# Designing an antibody against a Bdellovibrio DUF1871 protein

The target is a DUF1871 family protein from Bdellovibrio sp., possibly a single domain of it. The site spans helices and adjoining loops, mixing charged side chains, hydrophobic patches and exposed backbone.

Target sequence: MKANDEVKNILMNDWDPIGIKANAKAKAEYDQYALRIVGMLYNGTTLDKLVKYLDSVVTEDLGLPSNRNKSIEVSKKLLAINL

Starting antibody Fv: VH: EVQLVQSGPELKKPGASVKVSCKASGYFFTIFAMNWVRQAPGQGLEWMGWINTRTGKPTYADDFKGRFVFSLDTSVSTAYLQISSLKAEDTAVYYCERRGPDNNWGQGTLVTVSS VL: DIQVTQSPSSLSASVGDRVTITCITSTDSEDTLNWYQQKPGKVPKLLISGAFLLEPGVPSRFSGSGSGTDFTLTISSLQPEDVATYYCLQKKNQPRTFGQGTKVEIK

Co-folded model of the target and the binder:
């Protein structure tokens, strides 16, 4: 399985801050974030950087309250991907 | 795919008002916040502020607090910028830009304010 | 108030030259800086996000580096189609702030 597909699955199934995983028309909405995260993973990112990135997306892009615990949980799964 | 289509150019006199529209398509409008960016002729880009498309709450950069109002009509996936008491210095291209990691800008709306 | 200073404000270089544009922020922006290209009469185009991540479809001659307050956009071999004004944007701290721009021309 390609790293991009694994990242997309984690973002949709484990992160999904907007709650769109059941909406087939919305499934692509996280794809650009997945591309960014794949780039970060291949460039040797850290847990702290991924946590900060995910939380910034939640607050800055999506206009939602910070959810640092979720960002930590998801970032650990992302770092576990076998590149 | 994602498109942001803005209303056409406006020619206004000082003291008038203008309302620029930015119609979004290709995604769920309320997922991503919307920025507004100004560019006066021959000048650089200037971030004006943003609007939360879920709540409708605007945030303005300091220089844009007052005569500038961001609003939405979510039923037609459209963001608006209204400028009241227009001044000659408001002459600029006004862009909407979807917040996110990607390259999603409206085509820009030229507002010209002259007597 | 956040200040973002680009240098140089303009430059002229030959096809094939290495071009370097710098962006210095008055506050720690971590690695949240974006680079945009704007050709005359066109909308800005995002080239690089997160200081160093190349956007899809952007030629590999473009690269970004830096973190904190000092950031660099590099064009490894300038091409005629790279004639544009380049802007950085810091978005870590409110308000989001563009640099004043760097105009790149071919000699």
């Amino acid at each position: 399985m390609k790293a991009n597909d694994e990242v997309k699955n984690i973002l949709m199934n484990d992160w999904d801050p907007i709650g769109i995983k059941a909406n087939a028309k919305a499934k692509a909405e996280y794809d650009q974030y997945a591309l960014r995260i794949v780039g970060m993973l291949y460039n040797g990112t850290t847990l702290d950087k991924l946590v900060k990135y995910l939380d910034s997306v939640v607050t800055e892009d999506l206009g939602l309250p910070s959810n640092r615990n979720k960002s930590i949980e998801v970032s650990k799964k992302l770092l576990a991907i076998n590149l | 795919e994602v498109q942001l289509v803005q209303s056409g150019p406006e020619l206004k006199k000082p003291g008038a008002s203008v309302k620029v529209s930015c119609k979004a398509s290709g995604y769920f409008f309320t997922i991503f916040a919307m920025n507004w960016v100004r560019q006066a002729p021959g000048q650089g880009l200037e971030w004006m502020g943003w609007i939360n498309t879920r709540t409708g709450k605007p945030t303005y950069a300091d220089d844009f607090k007052g005569r500038f109002v961001f609003s939405l009509d979510t039923s037609v996936s459209t963001a608006y910028l209204q400028i009241s008491s227009l001044k000659a210095e408001d002459t600029a291209v006004y862009y909407c830009e979807r917040r996110g990691p990607d390259n999603n800008w409206g085509q820009g709306t030229l507002v010209t304010v002259s007597s | 108030d956040i200040q973002v200073t680009q240098s140089p404000s303009s430059l002229s270089a030959s096809v094939g030259d290495r071009v370097t544009i710098t962006c210095i922020t008055s506050t720690d922006s971590e690695d949240t800086l974006n680079w945009y290209q704007q050709k005359p009469g066109k909308v800005p185009k995002l080239l690089i996000s997160g200081a160093f991540l190349l956007e899809p479809g952007v030629p590999s001659r473009f690269s970004g580096s830096g973190s904190g307050t000092d950031f660099t956009l590099t064009i490894s071999s300038l091409q005629p189609e790279d004639v544009a004004t380049y802007y950085c944007l810091q978005k870590k701290n409110q308000p989001r702030t563009f640099g004043q721009g760097t105009k790149v021309e071919i000699k």

All structures and effects on binding here are computed estimates that no experiment has tested. Numbering is sequential along each chain, and antibody residues are marked heavy or light.

## 1. What does light T32N do to the starting design?

The change is predicted to be beneficial and is carried forward. In CDR-L1, light Thr32 has no steady target contact, while the asparagine just grazes target Ser56. Light Leu53 also gains packing against target Met40, so the benefit may be partly indirect.

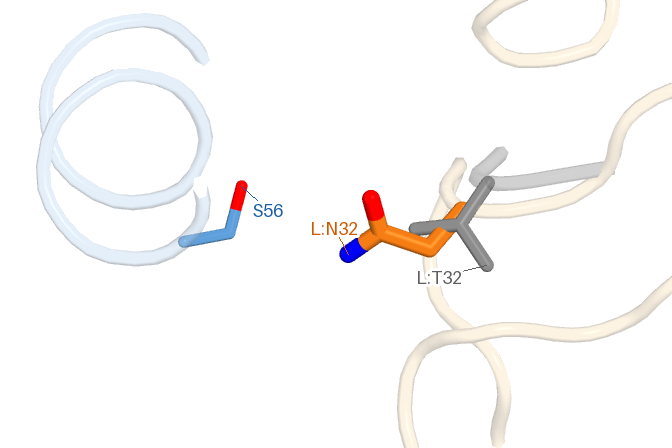
Light T32N is shown near target Ser56, with the old side chain gray, the new one orange and the target residue blue. Throughout, dashed lines are the polar contacts of just the one model drawn; some don't hold up in repeat predictions, and the text doesn't count them.

## 2. How do heavy N52S, heavy P101N and light S49N fare together?

This mutant ranks far worse than the best design so far. Beforehand, heavy Asn52 hydrogen-bonds to the target's Gly63 backbone, heavy Pro101 rests against target Gln32, Tyr33 and Arg36, and light Ser49 hydrogen-bonds to that arginine. The mutant cannot be placed reliably on the target, and no single change can be blamed.

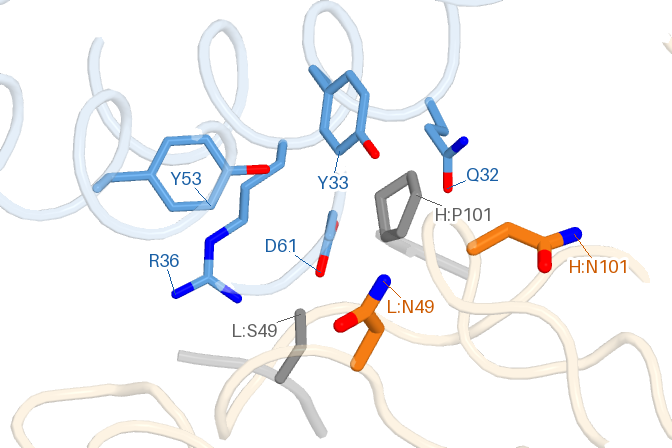
Heavy P101N and light S49N are shown with target Gln32, Tyr33 and Arg36.

## 3. What follows from heavy F28Q, F32Y and W50T?

The model makes this mutant less likely to bind. Heavy Phe28 lies against target Lys25, Ala26 and Glu29, whereas glutamine only brushes Glu29. Heavy Tyr32 trades target Tyr33 for Asp61, and heavy Thr50 loses the tryptophan's contact with target Gly63. Reduced packing is a plausible shared cause.

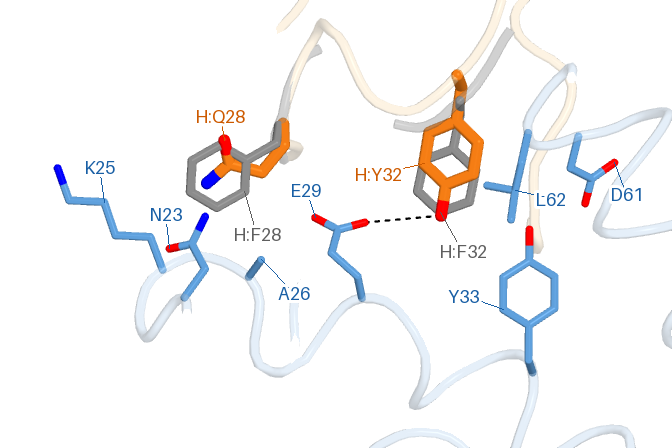
Heavy F32Y and F28Q appear with target Lys25, Ala26, Glu29, Tyr33, Asp61 and Leu62.

## 4. What is the effect of heavy F28H?

It is predicted to be neutral and is not kept. Histidine preserves the packing on target Lys25 and Ala26 and the backbone hydrogen bond to target Glu29, suggesting that another flat ring can serve at this CDR-H1 position.

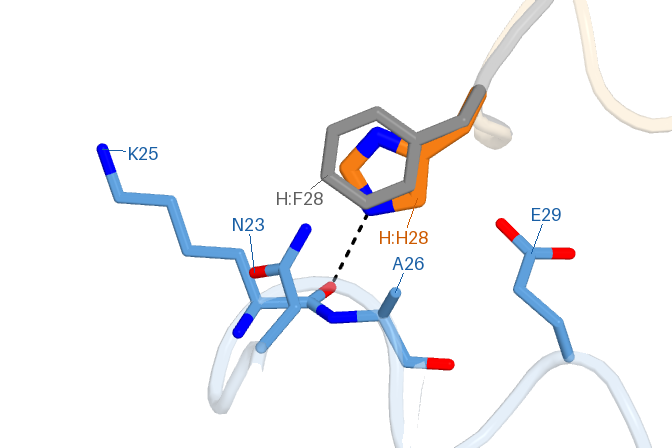
Heavy F28H is shown beside target Lys25, Ala26 and Glu29.

## 5. How does heavy F32I compare?

A weaker binder is expected. Heavy Phe32, in CDR-H1, touches both Tyr33 and Leu62 of the target, but isoleucine reaches only Tyr33. The smaller, branched side chain probably cannot span this hydrophobic patch.

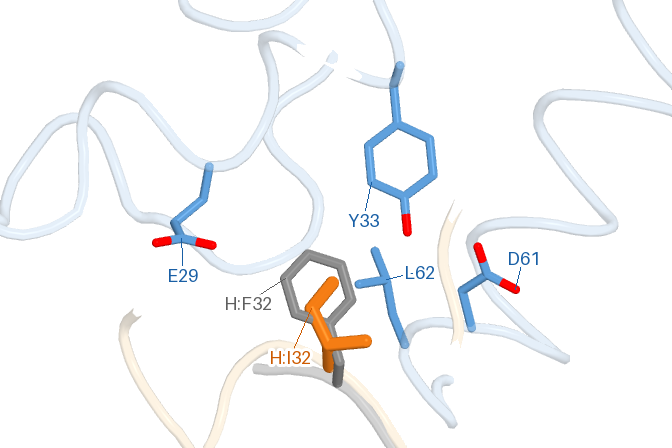
Heavy F32I is shown with target Tyr33 and Leu62.

## 6. What happens with light E55R?

The mutant ranks about the same, and the glutamate stays. In CDR-L2, a salt bridge to target Arg36 gives way to a hydrogen bond to target Gln32, while light Arg96 loses its bridge to target Glu60. The new bond may compensate, or these charge pairs may contribute little.

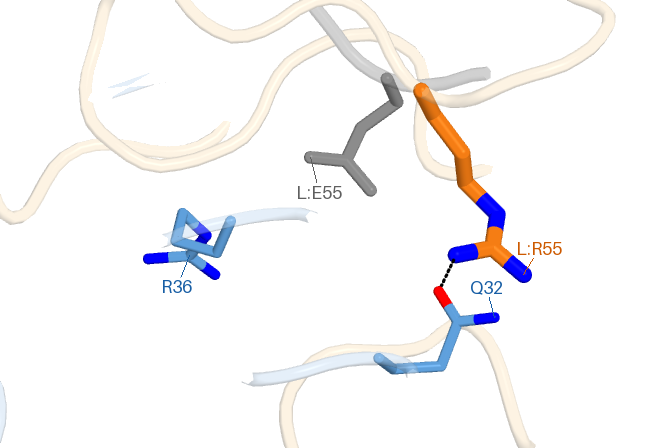
Light E55R appears beside target Gln32 and Arg36.

## 7. What comes of heavy Y27D, F32V and G100Y?

The combination is predicted to be strongly deleterious, and no dependable complex emerges. Before the changes, heavy Tyr27 skims target Glu29, and heavy Gly100 skims target Tyr33 and Asp61. A bulky ring replacing glycine could crowd CDR-H3, and valine may fall short of the patch heavy Phe32 covers, but neither effect is isolated.

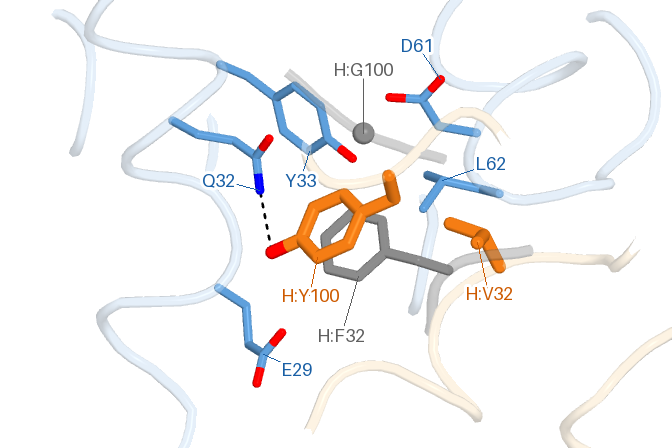
Heavy G100Y and F32V are drawn with target Tyr33, Asp61 and Leu62.

## 8. Where do heavy P101H, heavy D102Y and light E30Y lead?

They lead to a design that ranks worse. Heavy His101 retains the proline's packing partners but loses the backbone hydrogen bond to target Arg36, while heavy Tyr102 settles against target Gln32. Light Tyr30 still touches target Lys52 but cannot form the glutamate's salt bridge, and light Asp31 loses its bridge to target Lys49. These polar losses may outweigh the added packing.

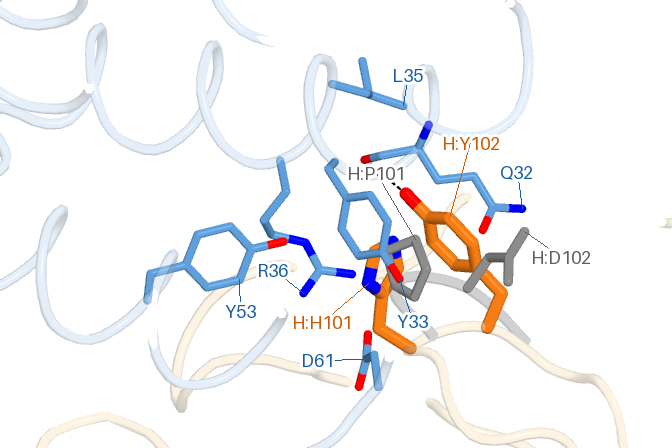
Heavy P101H and D102Y appear with target Gln32, Tyr33 and Arg36.

## 9. What about heavy D102N with light E30R?

By the model, binding is about as likely as before, and neither change is kept. Heavy Asn102 turns a glancing contact with target Gln32 into a hydrogen bond, while light Arg30 gives up the salt bridge to target Lys52. The effects may cancel, or both may be small.

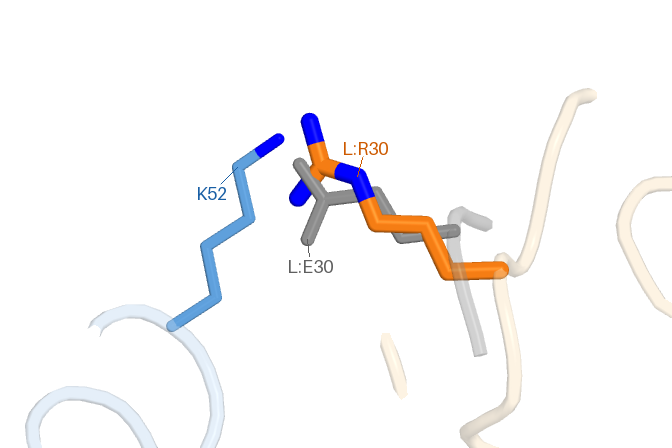
Light E30R is shown with target Lys52.

## 10. How do heavy R54L and R99P perform?

The pair is predicted to be deleterious. Heavy Leu54 cannot make the arginine's hydrogen bond to the target's Leu62 backbone. In CDR-H3, heavy Pro99 stays against target Asp61 but drops the salt bridge and hydrogen bond to target Glu60. Light Lys91 and Arg96 gain contacts with that glutamate, apparently without making up the difference.

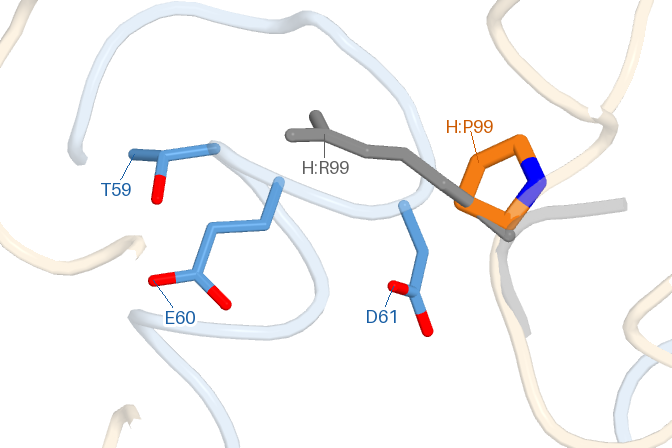
Heavy R99P is drawn beside target Thr59, Glu60 and Asp61.

## 11. What do heavy F28K and light D31Q bring?

A much weaker binder is expected, and its position on the target is too uncertain to read contacts from. The changes remove the ring lying against target Lys25 and the charge paired with target Lys49. Repulsion between heavy Lys28 and target Lys25 is one possible contributor.

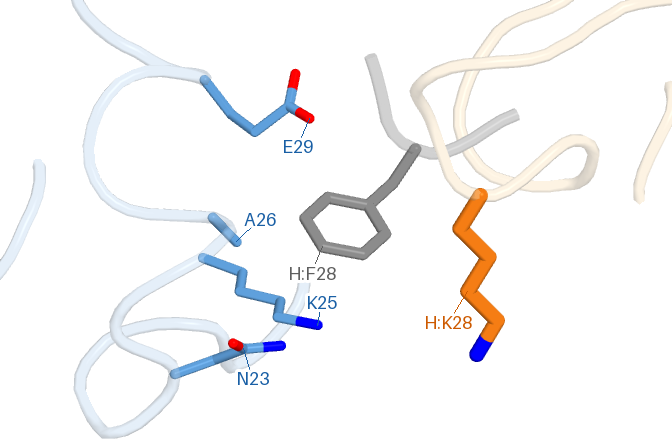
Heavy F28K appears with target Lys25, Ala26 and Glu29.

## 12. How does the design respond to light N32E and R96K?

The predicted effect is neutral, and the best design so far stands. Light Glu32 replaces a faint contact with target Ser56 and sits near the like charge of target Glu60. Light Arg96 bridges to target Glu60 and Asp61, whereas lysine bridges only to Glu60. The contacts do not explain why this is tolerated.

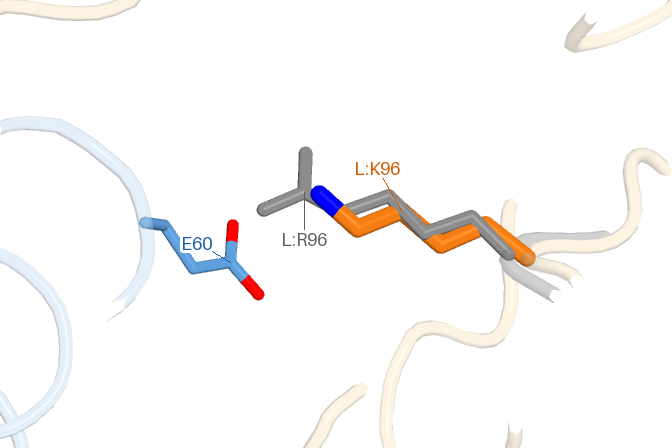
Light R96K is shown with target Glu60, with the old binder laid onto the new pose.

## 13. What results from heavy F28M, N52T and R99P?

This mutant ranks far better, and all three changes are carried forward. In CDR-H2, heavy Thr52 keeps the hydrogen bond to the target's Gly63 backbone and adds packing there. Heavy Met28 holds only target Ala26, and heavy Pro99 again gives up target Glu60. Nearby, heavy Phe32 gains target Asp61, and heavy Arg54 moves its hydrogen bond from the target's Leu62 backbone to that of Ile18.

A closer fit around the target's loops may explain the gain, though no change can be credited alone. Heavy R99P also appears in mutant 10, so the accompanying changes evidently matter.

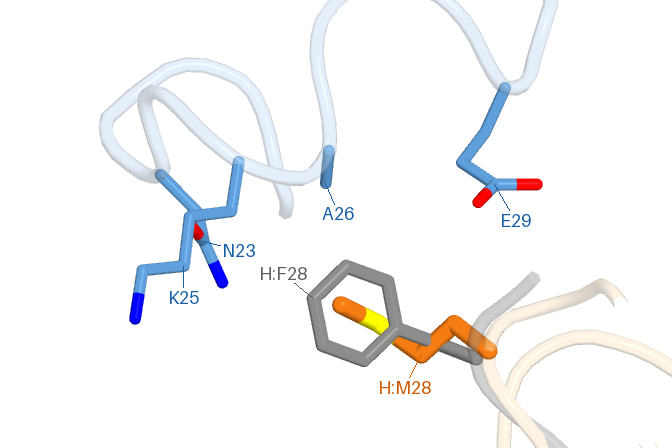
Heavy F28M is shown with target Lys25, Ala26 and Glu29.

## 14. What does heavy T52G do?

The mutant is less likely to bind, by the model, so threonine stays. Glycine loses both the hydrogen bond and the packing with target Gly63, and heavy Arg54 loses its bond to target Ile18. This single change supports a role for the threonine side chain, though extra loop flexibility could also contribute.

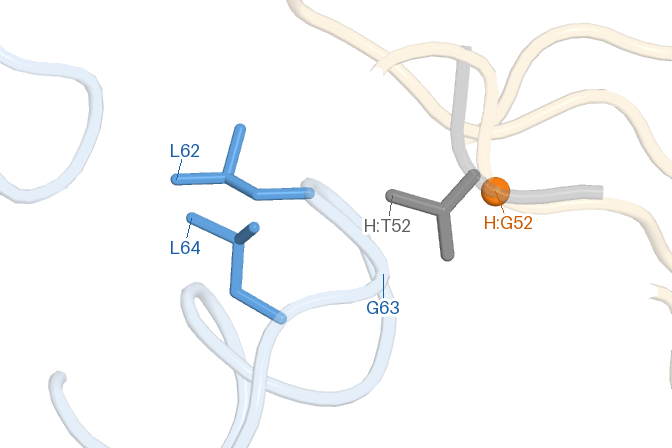
Heavy T52G appears beside target Leu62, Gly63 and Leu64.

## 15. How do heavy M28F and light P95R fare?

Together they are predicted to be beneficial, and both are kept. Restored heavy Phe28 regains packing on target Lys25 and the backbone hydrogen bond to target Glu29. In CDR-L3, light Arg95 just reaches target Glu60, where proline had no steady contact. Heavy Trp50 gains packing on target Glu60 and Gly63, and light Glu30 pairs with target Arg68. These gains seem to outweigh the losses, which include heavy Thr52's hydrogen bond.

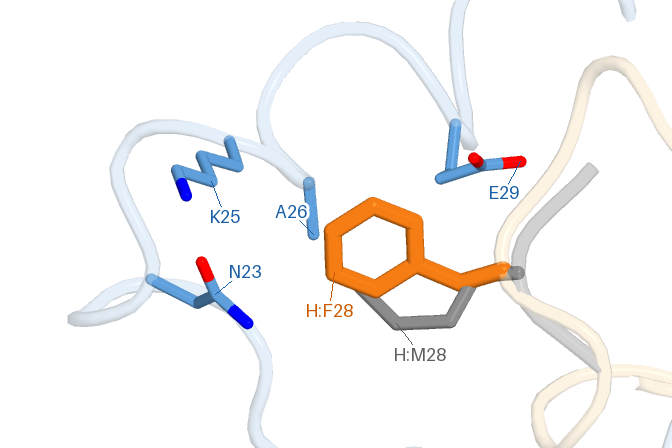
Heavy M28F is drawn with target Lys25, Ala26 and Glu29.

## What this target wants from a binder

Mutant 15 is the overall best and ranks far better than the start. It carries heavy N52T and R99P with light T32N and P95R.

Final sequence: VH: EVQLVQSGPELKKPGASVKVSCKASGYFFTIFAMNWVRQAPGQGLEWMGWITTRTGKPTYADDFKGRFVFSLDTSVSTAYLQISSLKAEDTAVYYCERPGPDNNWGQGTLVTVSS VL: DIQVTQSPSSLSASVGDRVTITCITSTDSEDNLNWYQQKPGKVPKLLISGAFLLEPGVPSRFSGSGSGTDFTLTISSLQPEDVATYYCLQKKNQRRTFGQGTKVEIK

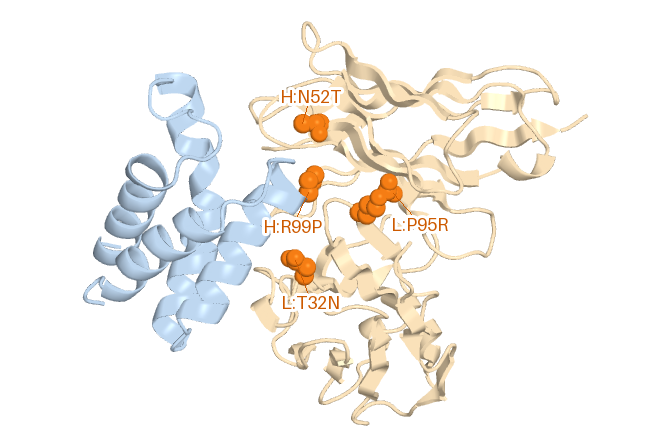
The final complex shows the target in pale blue and the binder in pale orange, with side chains that differ from the start as orange spheres.

The predictions favor phenylalanine at heavy 32, spanning target Tyr33 and Leu62. Heavy 28 is more permissive: phenylalanine or histidine covers target Lys25 and Ala26. Heavy Pro101 fits against target Gln32, Tyr33 and Arg36, although its replacements are tested only in combination.

The target stretch from Thr59 to Leu64 carries much of the modeled interface. It meets the heavy Ala33 backbone, packing from heavy Trp50, Arg54 and Pro99, and polar contacts from light Gln94 and Arg96. Threonine is favored over glycine at heavy 52, and asparagine over threonine at light 32, where it finally hydrogen-bonds to target Ser56.

The predictions argue against a smaller aliphatic residue at heavy 32, against removing the side chain at heavy 52 and, less certainly, against lysine at heavy 28 or bulk at heavy 100. The salt bridges from light 30 and 55 appear more negotiable than the close fit of the heavy-chain loops.